Interviewer: We start with an antibody Fv against the Arabidopsis thaliana cytochrome b561, DM13 and DOMON domain-containing protein At5g54830.

The target sequence, possibly a single domain, is: SSLIGHESEFKMLQHQLRGVFTVVDDCSFRVSRFDMLSGSEVHWWGAMSSDFDNMTNDGFVISDQKLNQTFKNSSFIVRLLGNVTWDKLGVVSVWDLPTASDFGHVLLS

The starting design is: VH: QVQLQQSGPRLVRPSQTLSLTCAISGDSVSRNTATWNWIRQSPSRGLEWLGYTYYRSKWYNDYAVSVKSRITVNPDTSRNQFTLQLNSVTPEDTALYYCARGTRHWAFDYWGQGTLVTVSS VL: QSALTQPASVSGSPGQSITISCTGTSSDVGSYNFVSWYQQHPDKAPKVLLYYVSNQPSGVSSRFSGSKSGNTASLTISGLQAEDQADYHCSSHTSSHTLVFGGGTKLTVL

Predicted starting complex, target first:
């Protein structure tokens, strides 16, 4: 994918979210220097745009790896679910499901 | 104005299933920022959150550990309501049952009128 | 055996300030700002007074304020009035993705 090597910082919106997002390959990305205060049920969330209605109505979980803890200066690889491809994503968000809350996101275009 | 109207039986025998319904007016059970909750209150345990259902591009549920093996909360979009089913009840399930709308901050801003359910022979 | 500890009762005179505590653990109040307070009059459903530790819904008096330090959340009622006589409940999200309530506090206005 043309996105491999794409790198950007998360836009911080809530829960002191910080970090660097890097596309590693067709099925994974890395986060580094990742900080986040705990939410209620936090997922890696994908959508075509960061518009609130698009995120809540048409967004979807992009990885099995949940974010249900506090993170401090953490680095790790996140694997996309098998049916998720980079061409289906305009945004990757750290998303709390029950509260419909965007802790922060990166734009992929 | 959002209103939650409860219905269901007030007496249930031990080992049976307790079933309650919460009808919603002024909002939608599929509202993408809301959660739909059941909470009960008894003298011995106070307020106790039991579980919820909510819609975020698909339906989700979660339940309190204490009842997780016996509880189901289901939405009904055609009737704009949600239900509680609690299986294998005992007298310890005697309580005042409430439905409530949850906000994006885990606050319960609208509550049903309450249904006192007695579990006894 | 409530998950959050509140005093069973508190009392105060009209015009005074009182504080009700809600003590949890590092796995709930200590880790989450999803802390709410509810007022409940006899035979009525609870009514939310505060959410997200200190935020007031529309229509709730500014006499109600909230704070949190460590594992303890606090509700303060200033300018105590007779109608404040009620039960008060706190709630918090927990690390196991559940919600728990305190045991409740009965406020008596003398």
């Amino acid at each position: 994918s043309s996105l491999i090597g794409h790198e950007s910082e998360f836009k911080m919106l809530q829960h002191q979210l910080r970090g660097v997002f890097t596309v590693v390959d067709d099925c994974s990305f890395r986060v580094s220097r990742f900080d986040m205060l705990s939410g209620s049920e936090v997922h890696w969330w994908g959508a075509m745009s960061s518009d609130f209605d698009n995120m809540t109505n048409d967004g979807f979980v992009i990885s099995d790896q949940k974010l249900n803890q506090t993170f401090k200066n953490s680095s790790f690889i996140v694997r996309l679910l098998g049916n998720v491809t980079w061409d289906k994503l305009g945004v990757v968000s750290v998303w709390d499901l029950p509260t419909a809350s965007d802790f922060g996101h990166v734009l992929l275009s | 104005q959002v209103q939650l109207q409860q219905s269901g039986p007030r007496l249930v025998r031990p080992s049976q299933t307790l079933s309650l319904t919460c009808a919603i007016s002024g909002d939608s059970v599929s509202r993408n920022t809301a959660t739909w909750n059941w909470i009960r209150q008894s003298p011995s345990r106070g307020l106790e959150w039991l579980g919820y259902t909510y819609y975020r591009s698909k339906w989700y549920n979660d339940y309190a550990v204490s009842v997780k093996s016996r509880i189901t909360v289901n939405p009904d979009t055609s009737r704009n309501q949600f239900t509680l089913q609690l299986n294998s009840v005992t007298p310890e399930d005697t309580a005042l049952y409430y439905c409530a709308r949850g906000t994006r901050h885990w606050a319960f801003d609208y509550w049903g009128q309450g249904t006192l359910v007695t579990v006894s022979s | 055996q409530s998950a959050l500890t509140q005093p069973a009762s508190v009392s105060g005179s009209p015009g005074q300030s009182i504080t009700i505590s809600c003590t949890g653990t590092s796995s709930d109040v200590g880790s989450y700002n999803f802390v709410s307070w509810y007022q409940q009059h006899p035979d009525k459903a609870p009514k939310v007074l505060l959410y997200y530790v200190s935020n007031q819904p529309s229509g709730v008096s500014s006499r109600f304020s909230g704070s949190k330090s460590g594992n303890t959340a606090s509700l303060t009622i200033s300018g105590l009035q007779a109608e404040d006589q009620a039960d008060y409940h706190c709630s918090s999200h927990t690390s196991s993705h559940t919600l728990v309530f305190g045991g409740g506090t009965k406020l008596t206005v003398l």

How does it sit?

Designer: Every structure and outcome here is computed, not measured. Numbering is sequential along each chain, with H: and L: marking the binder's heavy and light chains and target residues left unprefixed.

The heavy chain gathers around the target's L97, P98 and T99, where H:R56 and H:R104 hydrogen-bond to backbone and H:W106 rests against P98. H:N32 reaches T56 and N57, while the light chain lies along the loop from S38 to E41.

Interviewer: What does H:R56S do in the first trial?

Designer: It ranks far worse. The CDR-H2 arginine hydrogen-bonds to the backbone of L97 and P98 and lies against L97 and A100. With serine, the complex cannot be placed reliably, plausibly because so short a side chain cannot reach that backbone. The start remains the working design.

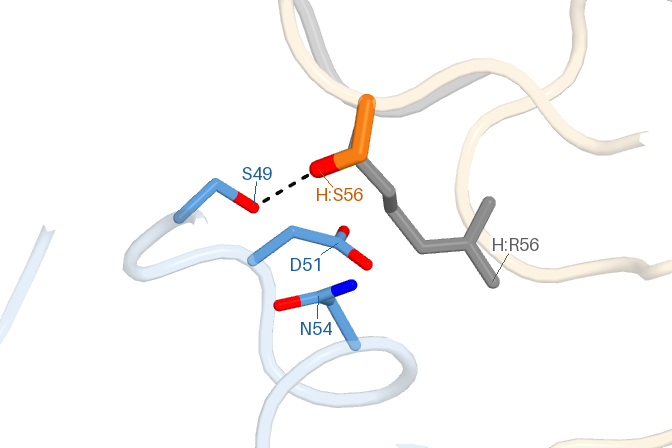
H:R56S near target S49, D51 and N54, with the old binder overlaid on the new pose, the old side chain gray, the new one orange and target residues blue. Throughout, dashed lines are the polar contacts of just the one model drawn; the discussion ignores those that don't recur across predictions.

Interviewer: And H:N32Y, in CDR-H1?

Designer: It underperforms badly in silico and is dropped. Asparagine hydrogen-bonds to T56 and N57, whereas tyrosine yields no trustworthy pose. The ring may be too bulky beside that helix.

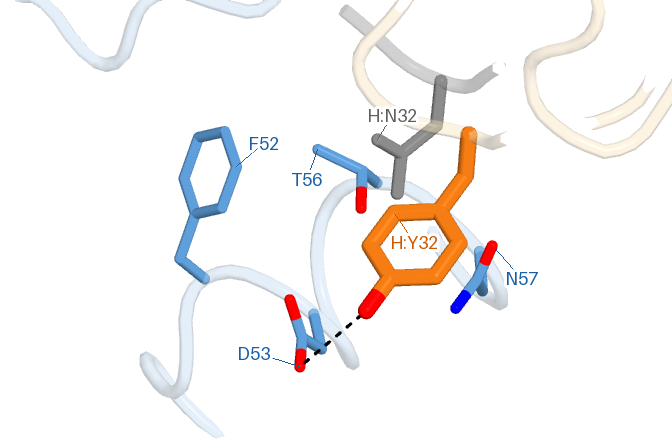
H:N32Y with target F52, D53, T56 and N57.

Interviewer: How does L:F34Y fare?

Designer: It comes out far ahead in the prediction and becomes the working design. In CDR-L1, phenylalanine lies against G39 and T99. Tyrosine instead rests on H15 and hydrogen-bonds to Q14 and H15, suggesting that the added hydroxyl suits this polar patch.

The pose also shifts. H:R56 gains packing with P98, H:Y60 with E41 and H:W106 with T99, while H:N32 leaves T56 and H:R56 leaves A100.

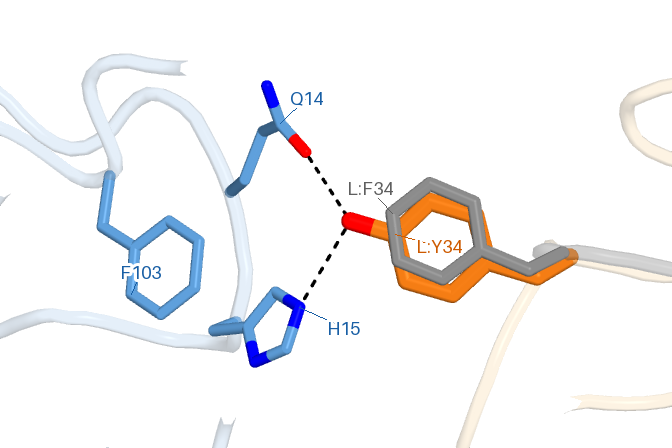
L:F34Y with target Q14, H15 and F103, the old binder overlaid on the new pose.

Interviewer: What about H:R104I+L:S31M?

Designer: That is a much poorer predicted binder, and neither substitution stays. In CDR-H3, isoleucine still touches T99 but lacks arginine's contact with F52 and its hydrogen bonds to the T99 and A100 backbone. In CDR-L1, methionine settles against L37, which serine only grazes. H:W106 also loses its packing on P98 and T99. Losing the arginine is the likelier cause, though the pair cannot be separated.

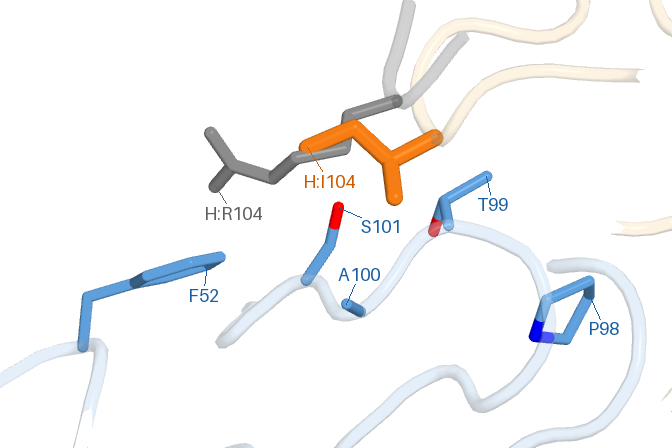
H:R104I with target F52, P98, T99, A100 and S101.

Interviewer: What happens with H:N32S?

Designer: It ranks worse, so asparagine stays. Both residues hydrogen-bond to N57, so the local contact doesn't explain it. Elsewhere, H:Y60 loses packing with E41, and H:W106 with P98 and T99, which may reflect a small change in seating.

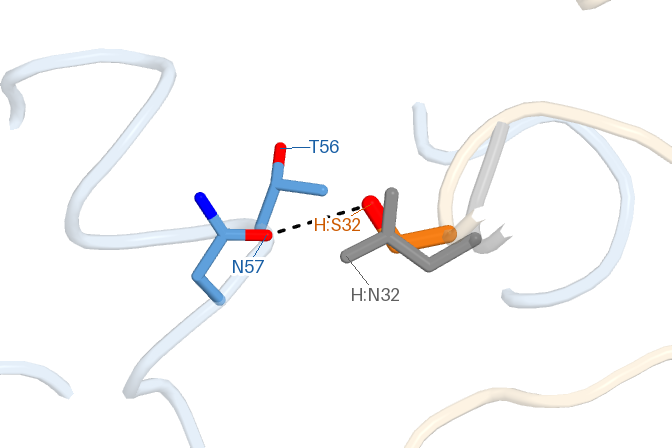
H:N32S with target T56 and N57.

Interviewer: And H:W106Y+L:S31L?

Designer: It ranks about level, and the working design is unchanged. Tyrosine in CDR-H3 keeps T99 but gives up P98, while leucine makes fuller contact with L37. Hydrogen bonds appear from H:Y52 to S40 and L:H97 to S38, and disappear from L:Y32 to S38 and L:Y34 to H15. These exchanges may cancel out.

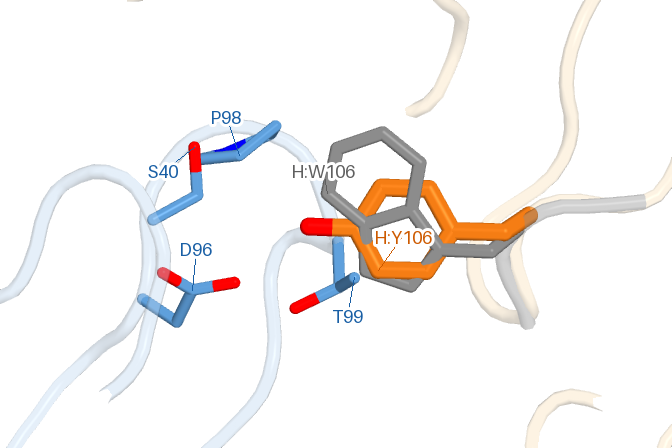
H:W106Y with target S40, D96, P98 and T99.

Interviewer: How about H:T35V+L:S31N?

Designer: The pair is computed to be favorable, and both are carried forward. Valine in CDR-H1 sits against P98 as threonine does, and replacing a hydroxyl with a methyl may better suit the nonpolar proline ring. Asparagine brushes Q16 as well as L37. The contacts change too little to explain the gain, and neither substitution can be credited alone.

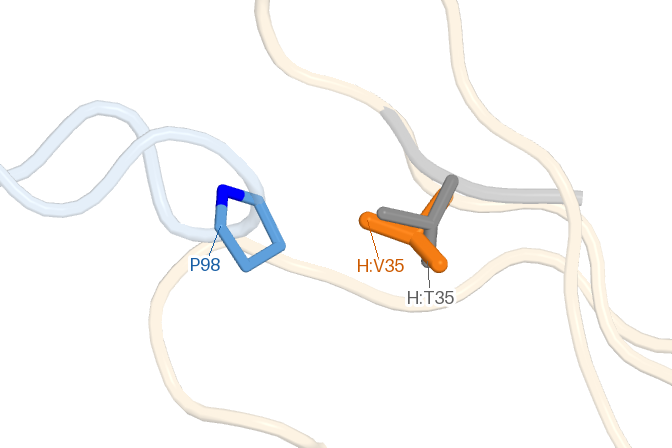
H:T35V with target P98.

Interviewer: What does L:H93L do in CDR-L3?

Designer: It falls far behind in the prediction and is discarded. Histidine hydrogen-bonds to S40, which a leucine side chain cannot do. That loss may be why the variant has no dependable pose.

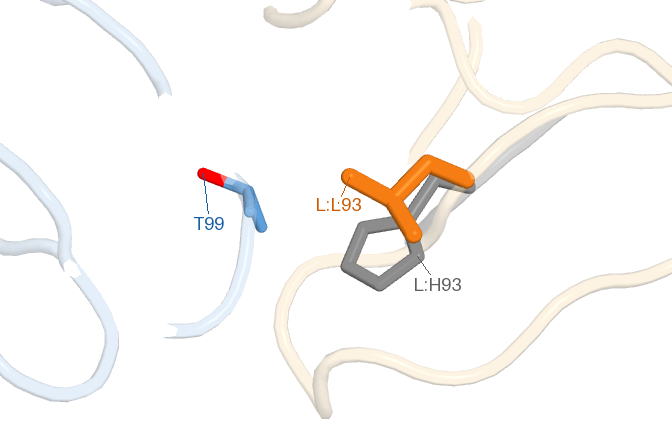
L:H93L with target T99, the old binder overlaid on the new pose.

Interviewer: And L:H93S?

Designer: It also ranks far worse, so histidine stays, and the placement is again uncertain. Serine can form hydrogen bonds but is probably too short to replace the one to S40. Polarity alone seems insufficient.

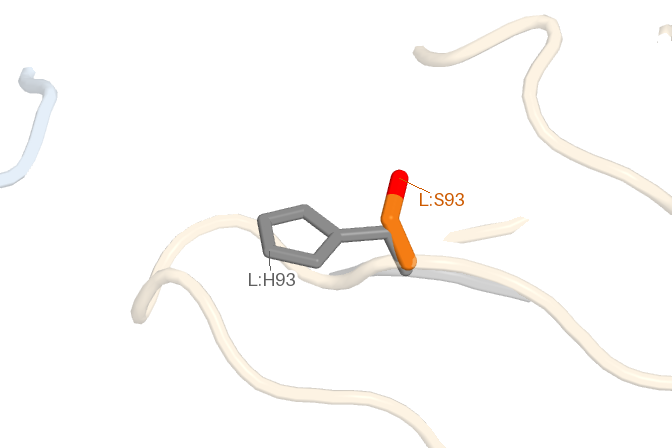
L:H93S, with the old binder overlaid on the new pose.

Interviewer: What comes of H:W106T?

Designer: It underperforms by a wide margin in silico and is set aside. Tryptophan spreads across P98 and T99, while the threonine variant settles into no reliable arrangement. A small, branched side chain presumably cannot cover that surface.

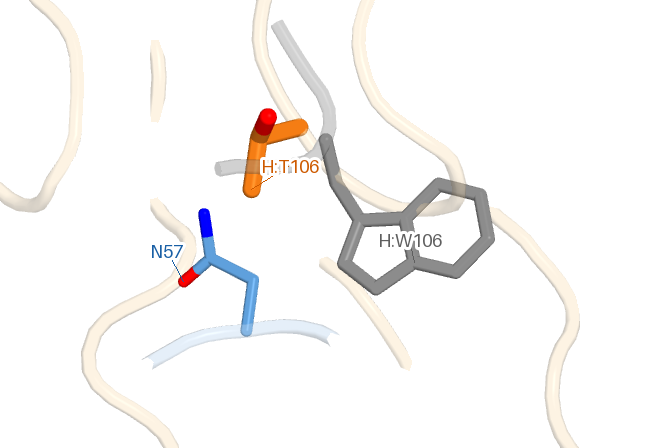
H:W106T with target N57, the old binder overlaid on the new pose.

Interviewer: How does L:H93Y do?

Designer: It outperforms the working design in silico and replaces it. Histidine hydrogen-bonds to S40, and tyrosine bonds to both its side chain and its backbone. Together with the leucine and serine results, this suggests a need for a polar group held out on a ring.

Nearby, H:W106 gains packing with S40 and L:N31 with L37. L:H97 forms a hydrogen bond to S38 as the L:S95 backbone loses one.

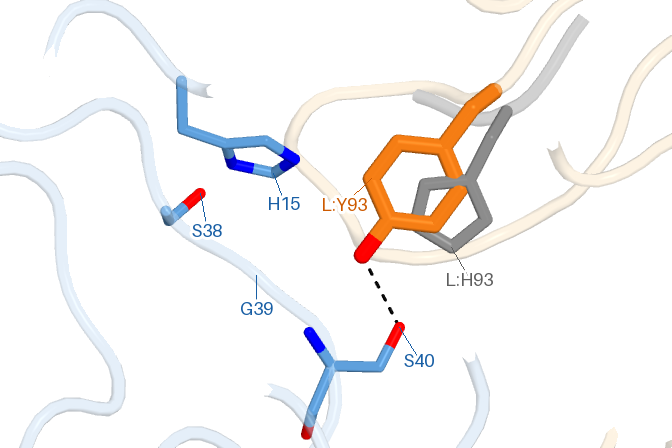
L:H93Y with target H15, S38, G39 and S40.

Interviewer: What about H:W106L?

Designer: It is a poorer predicted binder, so tryptophan stays. Tryptophan touches S40, P98 and T99, but leucine keeps only T99. H:T33 and H:R104 also lose F52, although H:R104 picks up T56 and A100. With the threonine and tyrosine variants, this points to a preference for a broad aromatic face.

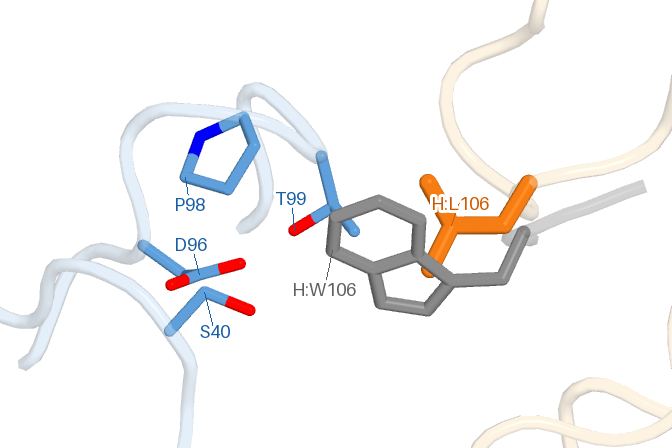
H:W106L with target S40, D96, P98 and T99.

Interviewer: And H:T33I?

Designer: It comes out roughly even in the prediction and isn't kept. This CDR-H1 threonine leans on F52, and isoleucine leans on A100 instead, apparently trading one nonpolar contact for a comparable one.

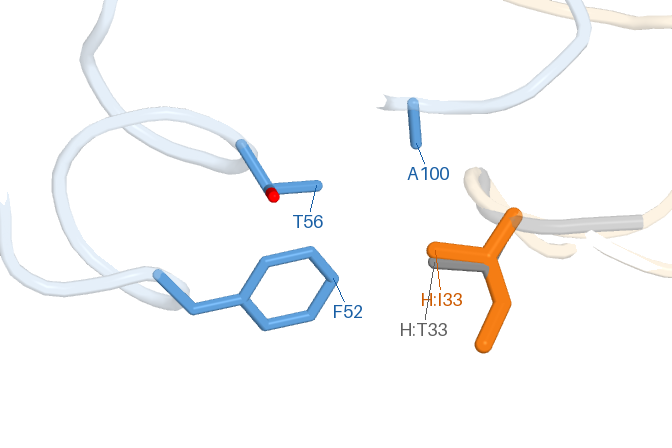
H:T33I with target F52, T56 and A100.

Interviewer: What happens with H:T33Y+H:R104W?

Designer: It is computed to be strongly unfavorable and is dropped. Both original residues touch F52, and the arginine bonds to the T99 and A100 backbone. The variant has no credible pose to inspect. Two large rings may crowd F52, or the arginine's bonds may be missed, but neither substitution is isolated.

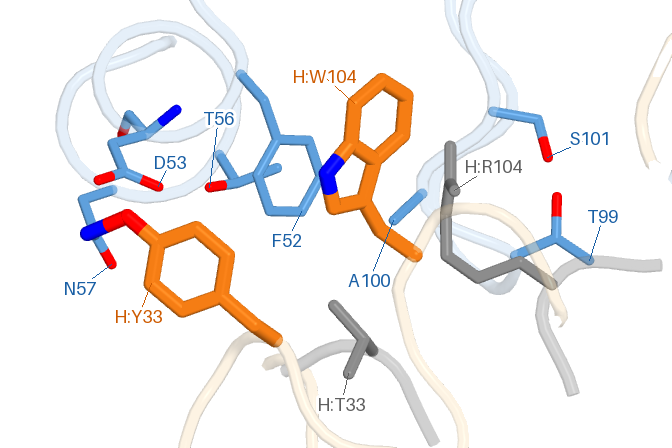
H:T33Y+H:R104W with target residues including F52, T56, T99 and A100.

Interviewer: Which design ranks best overall?

Designer: The one carrying H:T35V+L:S31N+L:F34Y+L:H93Y. It is a far better predicted binder than the start, with a confidently modelled interface.

Its sequence is: VH: QVQLQQSGPRLVRPSQTLSLTCAISGDSVSRNTAVWNWIRQSPSRGLEWLGYTYYRSKWYNDYAVSVKSRITVNPDTSRNQFTLQLNSVTPEDTALYYCARGTRHWAFDYWGQGTLVTVSS VL: QSALTQPASVSGSPGQSITISCTGTSSDVGNYNYVSWYQQHPDKAPKVLLYYVSNQPSGVSSRFSGSKSGNTASLTISGLQAEDQADYHCSSYTSSHTLVFGGGTKLTVL

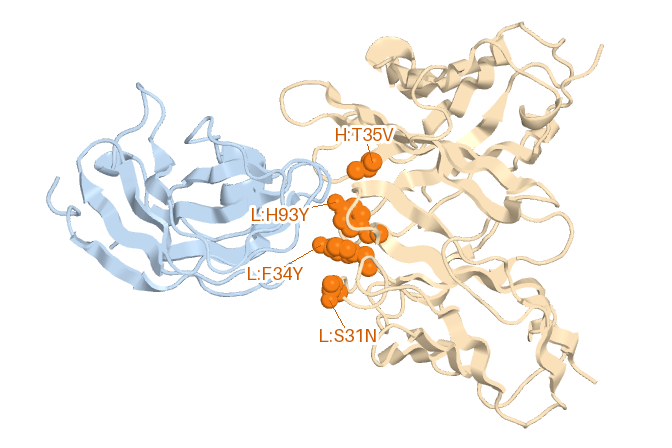
The whole final complex, with the target pale blue, the binder pale orange and side chains that differ from the start as orange spheres.

Interviewer: So what does this target want from a binder?

Designer: The predictions favor a heavy chain that grips the stretch from L97 to A100. That means arginines at H:56 and probably H:104 to bond to backbone, a broad aromatic at H:106, and H:Y54 and H:V35 against P98. Asparagine is preferred at H:32, beside N57, while H:33 accepts threonine or isoleucine.

On the light chain, they favor rings with polar tips: tyrosine at L:34 for Q14 and H15, and at L:93 for S40. The preference at L:31 is unresolved, since it never changes alone.

They disfavor shortening H:R56, placing serine or tyrosine at H:32, removing the ring at H:106 or L:93, and combinations that replace H:R104 with a hydrophobic residue.